# Mutating a minibinder against a bacterial peptidyl-prolyl cis-trans isomerase

The target was a bacterial peptidyl-prolyl cis-trans isomerase.

Target sequence: MDNPMVLLETPEGEILIELFPDKAPKTVENFLQYVDSEFYDGTLFHRVIKGFMIQTGGVTFSMEEKETRDPIENEAGNGLKNTEGTVAMGRLPDPHSATSQFFINVADNPDLDHTGEEDENFGYCVFGEVIDGMDVAVKISKSKTKSYQGFDDVPVDPVSVITARRFE

Starting binder sequence: MSEKERLIEEVRRMIDEAREMANEIVERGGPNRRVAERILEYLNYANGRPPEMSEERLRIKARDLERLAEFLEELREEDQ

In silico complex, binder last:
Amino acid sequence: MDNPMVLLETPEGEILIELFPDKAPKTVENFLQYVDSEFYDGTLFHRVIKGFMIQTGGVTFSMEEKETRDPIENEAGNGLKNTEGTVAMGRLPDPHSATSQFFINVADNPDLDHTGEEDENFGYCVFGEVIDGMDVAVKISKSKTKSYQGFDDVPVDPVSVITARRFE
Amino acid sequence: MSEKERLIEEVRRMIDEAREMANEIVERGGPNRRVAERILEYLNYANGRPPEMSEERLRIKARDLERLAEFLEELREEDQ
């Protein structure tokens, strides 16, 4: 009956995320497959924007994108909003292109919410929220950043997901 | 030795080699010291439990470590 939880260990501290399988069942299943295979270990918070969000789950220390499973259906129409502390899937412009990358909202970001079925209105699927360690997420969001190897908003001092594990 | 046991030994060896390279960069104190420290933090704490991993997980880990080792070699060369 309890929702699954995942603990992210980072150099700045721990972030505990509660997942919402009742609202985003395919997304949560996909996320936990990456967690259970230890896919996220050693991936960077490679895109960090103060007052917006911190994004991770796909890019290594060498700035290479890891090979992923197939994309999943975007469940952004589930009624959950991109408010501060929520966790949502990163994706390409195609609404149904999310694979492994996810971000933590460090502000209320209503421009990311589902408002329609057209691509520009489809939004980003919230599938969880931070229940402990939001101060860690905010600290990461304030990292100094640079453009690096074709990426923008890259922390100058790397911040990795050291481990991502189910929390009991 | 089974294939899984071979993969476990390979992953352990790759972690040790990457740790050694990262330590060399840190001890040299050059421009890439901080990045190497961050990699070392990852290597020291994200060892996982290779005997508990599936063969699929072990192969993914080995590929990740191989690419990390290549990157560490590049950093070491940059700091010379």

All structures and binding effects described here were computed; none were measured.

## Step 1: R38A

Modeling suggested that, upon R38A, the binder retained its affinity. On binder helix 2, R38 had formed a salt bridge with target D157 and a hydrogen bond to the backbone of target P158. Alanine kept only the packing against P158, while binder E41 newly touched target P11. The arginine's polar contacts apparently added little, and the starting design remained the parent.

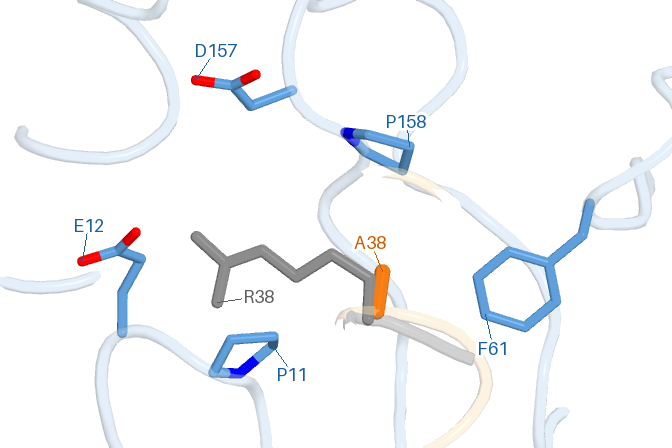
R38A near target D157 and P158, with the old side chain gray, the new one orange and target residues blue. Each close-up shows one of several predicted models, with close polar atoms joined by dashes; a bond that most other predictions lack is treated as absent in the text.

## Step 2: Y42W

By the model's reckoning, Y42W was a weaker binder than the parent. The helix 2 tyrosine had rested against target D41, G42 and F61. Tryptophan kept those contacts and reached target I162, hydrogen-bonding to its backbone, but binder R57 lost its bond to the backbone of target D36. The larger ring may have shifted the fit. It was discarded.

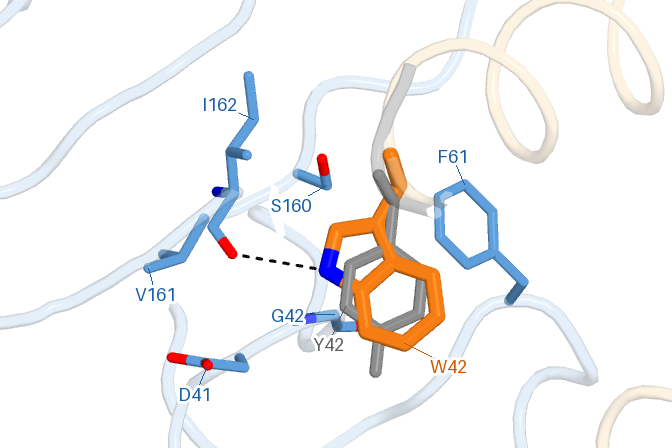
Y42W with target D41, G42, F61 and I162.

## Step 3: E56D and R63M

Note on E56D with R63M: predicted binding stayed put. Neither helix 3 position made lasting contact with the target before or after, which probably explained why shortening an acid and removing a positive charge mattered little. The parent was kept.

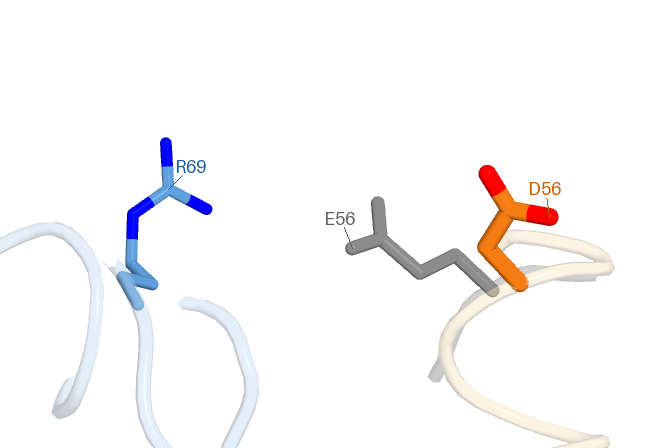
E56D with target R69.

## Step 4: I60S and K61R

For the binder carrying I60S and K61R, predicted association was favored over the parent. On helix 3, K61 had paired with target E38; arginine formed salt bridges with both E38 and target D41, despite approaching the positive target R165. Its broad guanidinium group plausibly suited the neighboring acids. Binder position 60 stayed off the interface, though its contribution was not isolated. Both mutations were carried forward.

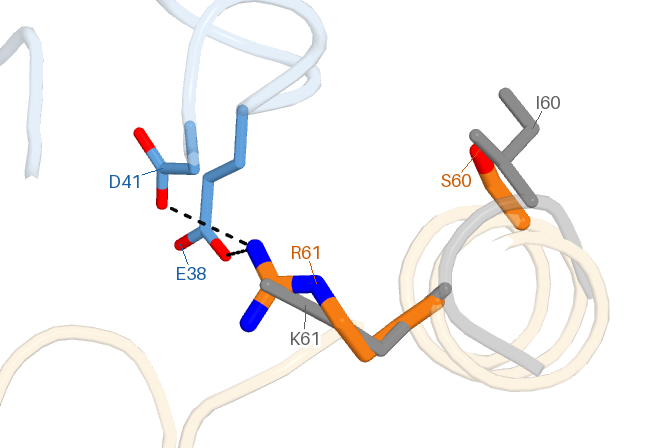
K61R and I60S with target E38 and D41.

## Step 5: A46Y and R67N

A46Y with R67N: a worse binder, as modeled. On helix 2, alanine's close contact with target D41 became a tyrosine hydrogen bond. On helix 3, asparagine lost the arginine's glancing contact with target E64. Binder R38 also left target F61. Crowding by the tyrosine was possible, but either mutation could have been responsible, and neither was kept.

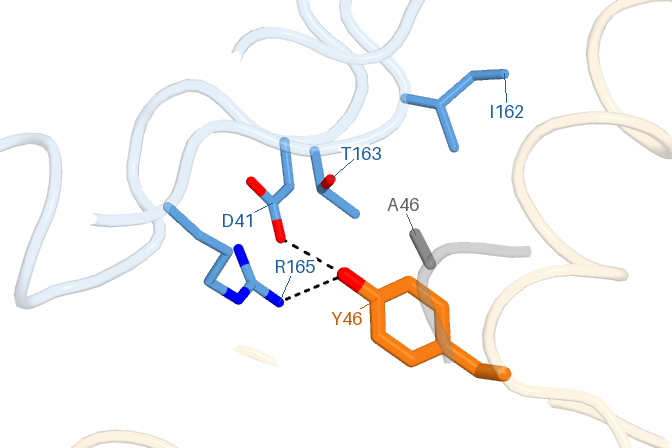
A46Y with target D41, I162, T163 and R165, the old binder overlaid on the new pose.

## Step 6: D64Q and R67K

Modeling suggested that, upon D64Q and R67K in helix 3, the binder lost a great deal of affinity. Binder D64's salt bridge with target K66 gave way to a glutamine hydrogen bond to the backbone of target D41. Lysine grazed target E64 as arginine had, and binder R38 lost contact with target F61. The missing charge pair seemed the likeliest cause, although D64Q was not tested alone. Both were dropped.

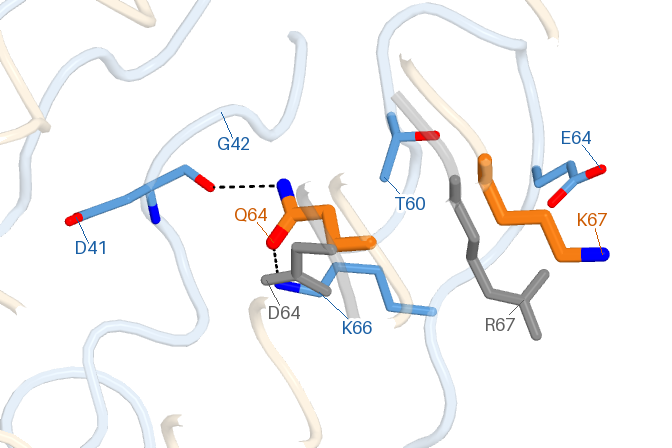
D64Q and R67K with target D41, E64 and K66.

## Step 7: R38A and Y42Q

By the model's reckoning, R38A with Y42Q bound about as well as the parent. Alanine again touched only target P158. Glutamine left target D41 but stayed against target G42 and F61, and added contact with target I162 and hydrogen bonds to its backbone and to target S160.

Elsewhere, binder E41 met target P11, binder L68 left target F61, and binder R61 moved away from target R165. An aromatic ring at binder position 42 appeared dispensable, perhaps because polar contacts compensated. The parent stood.

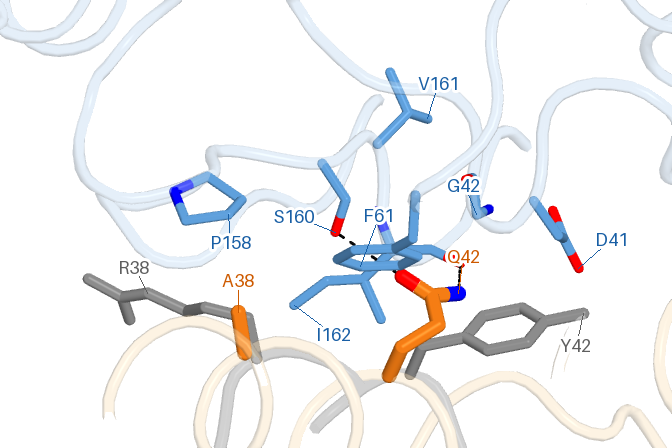
Y42Q and R38A with target G42, F61, P158, S160 and I162.

## Step 8: R57I

Note on R57I: predicted binding went up. The helix 3 arginine had hydrogen-bonded to the backbone of target D36, whereas isoleucine settled against target S37 and E38. A compact nonpolar side chain may have covered this patch at less cost than holding a flexible arginine in place. R57I joined the parent.

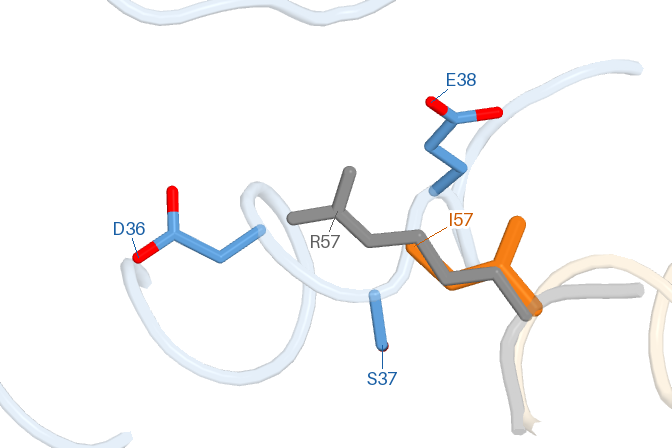
R57I with target D36, S37 and E38.

## Step 9: V35L and F71Y

For the binder carrying V35L and F71Y, computed association was on par with the parent. On helix 2, valine had sat against target P158, while leucine only brushed it and target F61. On helix 3, tyrosine preserved the ring's contacts with target F61 and S62 and added a hydrogen bond to the F61 backbone. Binder L68 lost target F61. Gains and losses may have canceled, and neither mutation was adopted.

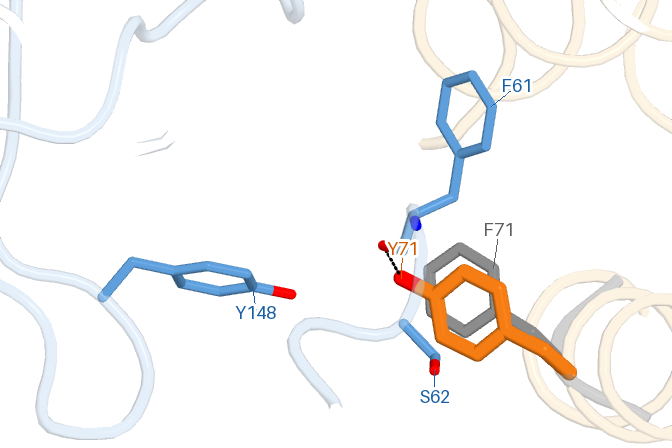
F71Y with target F61, S62 and Y148.

## Step 10: R38A

R38A: essentially no change in predicted binding. In this parent, the arginine formed salt bridges with target E12 and D157 and bonded to the backbone of target P158. Alanine retained only nonpolar contact with P158. The charge pairs perhaps just repaid the cost of shedding water. The parent kept R38.

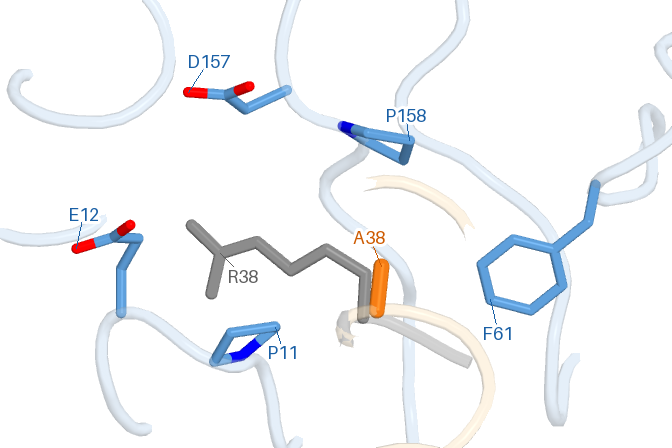
R38A with target E12, D157 and P158.

## Step 11: R19I

Modeling suggested that, upon R19I, the binder held its affinity. Neither side chain at this helix 1 position engaged the target, consistent with a site away from the interface. The mutation was not retained.

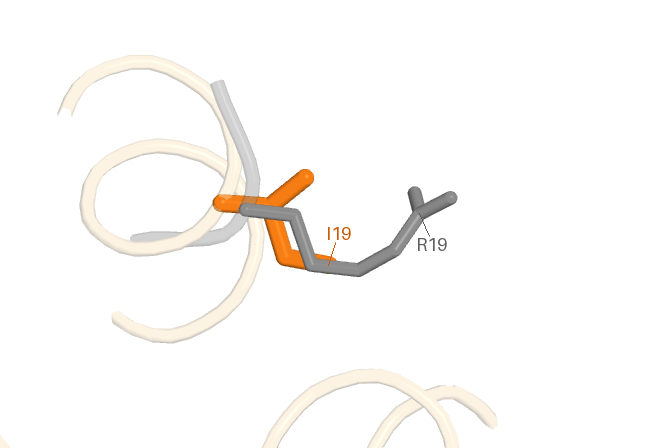
R19I, with no target residue near enough to draw.

## Step 12: L68Y

By the model's reckoning, L68Y was a far weaker binder than the parent. The helix 3 leucine had leaned on target F61. Tyrosine did too, adding a hydrogen bond to the backbone of target G42, but binder Y42 lost its own contact with F61. The bulkier, more polar ring probably disturbed the hydrophobic cluster there. Leucine stayed.

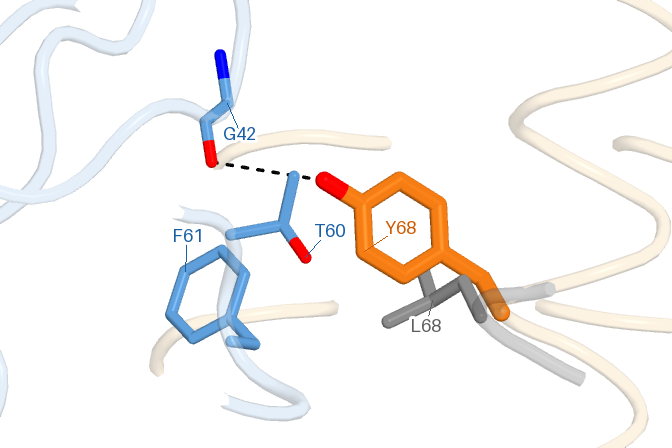
L68Y with target G42, T60 and F61.

## Step 13: R61M and R67M

Note on R61M with R67M: predicted binding went down. On binder helix 3, M61 lost the salt bridges to target E38 and D41, while M67 made fuller contact with target E64. Binder Y42 and L68 both left target F61. Binder Y45 reached target T163, and binder R49 paired with target E38 while nearing the like-charged target R165. Removing the charge at binder position 61 was a plausible but unisolated cause. Both mutations were set aside.

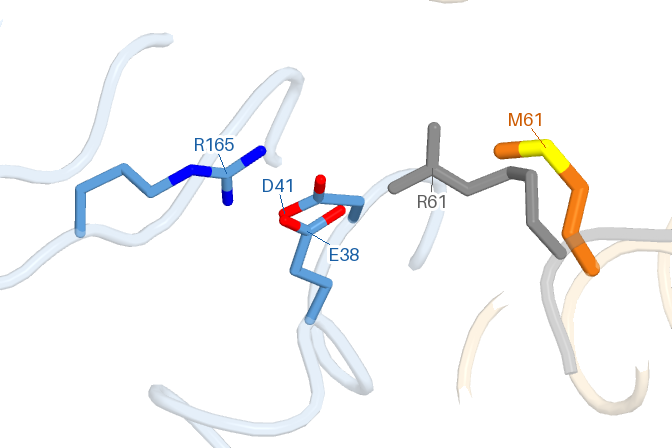
R61M with target E38, D41 and R165.

## Step 14: V35T and N47R

For the binder carrying V35T and N47R, modeled association was favored over the parent. On helix 2, threonine lay against target P158 as valine had, and position 47 remained without a stable target partner, so direct contacts did not explain the gain.

Elsewhere, binder R38 reached target P11, and binder Y45 gained packing and a hydrogen bond with target T163. Binder R34 and I57 lost packing with target D157 and E38, respectively, and binder R61 lost its bridge to target D41. The binder may have settled differently. Both mutations were carried forward.

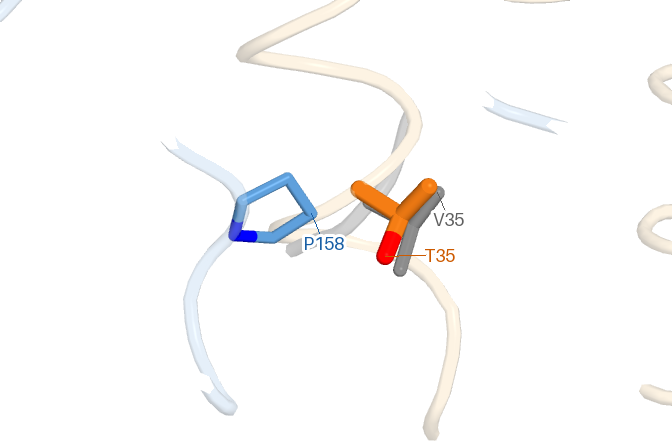
V35T with target P158.

## Step 15: Y45M and F71Y

Y45M with F71Y: a worse binder in the prediction. On helix 2, methionine kept target I162 but lost the tyrosine's packing and hydrogen bond with target T163. Binder Y71 stayed against target F61 and S62 and bonded to target Y148.

Binder R38 lost target F61 and D157, binder I57 replaced M53 against target E38, binder R61 regained target D41, and binder R49 neared target R165. Since F71Y had been tolerated in step 9, Y45M was the likelier cause, though unproven. Neither was kept.

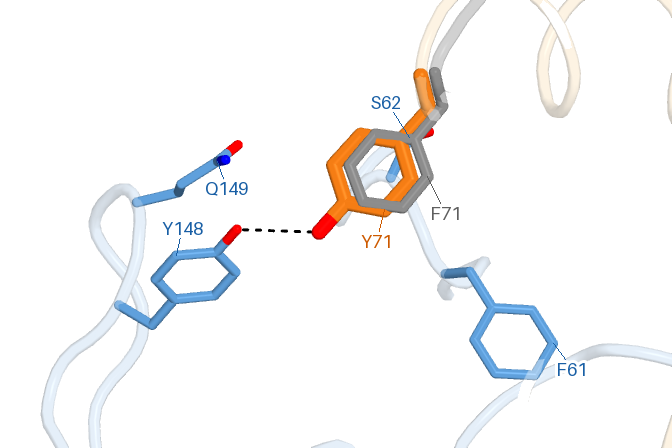
F71Y with target F61, S62, Y148 and Q149.

## Step 16: R38K and Y42V

Modeling suggested that, upon R38K and Y42V, affinity fell sharply. Lysine still touched target F61 and P158 but lacked the arginine's polar bonds and its contact with target P11. Valine kept target G42 and F61 but lost target D41.

Binder T35 left target P158, and binder Y45 and R61 lost hydrogen bonds to target T163 and E38, respectively, although binder R34 regained packing with target D157. Given the earlier tolerance of R38A, suspicion fell on valine, which is short, poorly suited to helices and unable to bond as glutamine had. The mutations were not separated, and both were dropped.

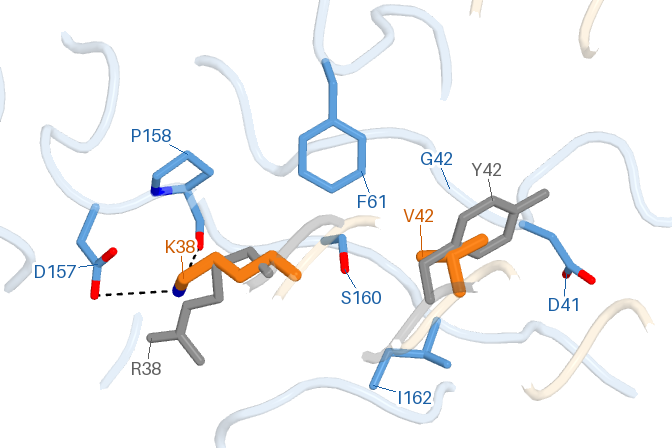
R38K and Y42V with target D41, G42, F61, D157 and P158.

## The final design and what the predictions favored

The best design came from step 14. It carried V35T, N47R, R57I, I60S and K61R, and was predicted to bind far better than the start, with a confidently modeled interface.

Final binder sequence: MSEKERLIEEVRRMIDEAREMANEIVERGGPNRRTAERILEYLNYARGRPPEMSEEILRSRARDLERLAEFLEELREEDQ

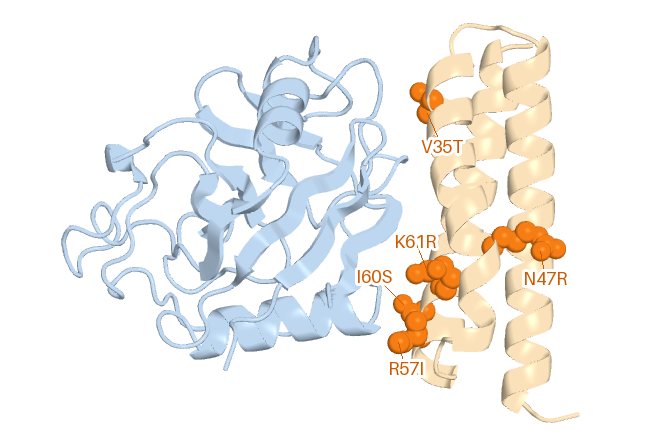
The final complex, with the target pale blue, the binder pale orange and side chains that differ from the start as orange spheres.

The predictions favored a binder whose helices 2 and 3 surrounded target F61 with hydrophobic side chains: I39, Y42, L68 and F71. Around that cluster, they favored an arginine at binder position 61 facing target E38, an acid at 64 facing target K66, an isoleucine at 57 against target S37, and a tyrosine at 45 reaching target I162 and T163. Of these surrounding preferences, only the isoleucine was isolated by a single mutation. Binder T35, R47 and S60 arrived in favorable pairs with their individual roles unresolved, and binder R38 tolerated alanine despite its extensive contacts.

The predictions disfavored extra bulk beside target F61, whether tryptophan at binder position 42 or tyrosine at 68, even when it brought a new hydrogen bond. On the weaker evidence of paired mutations, they also argued against valine at binder position 42, methionine at 45, tyrosine at 46, and removing the charge at 61 or 64.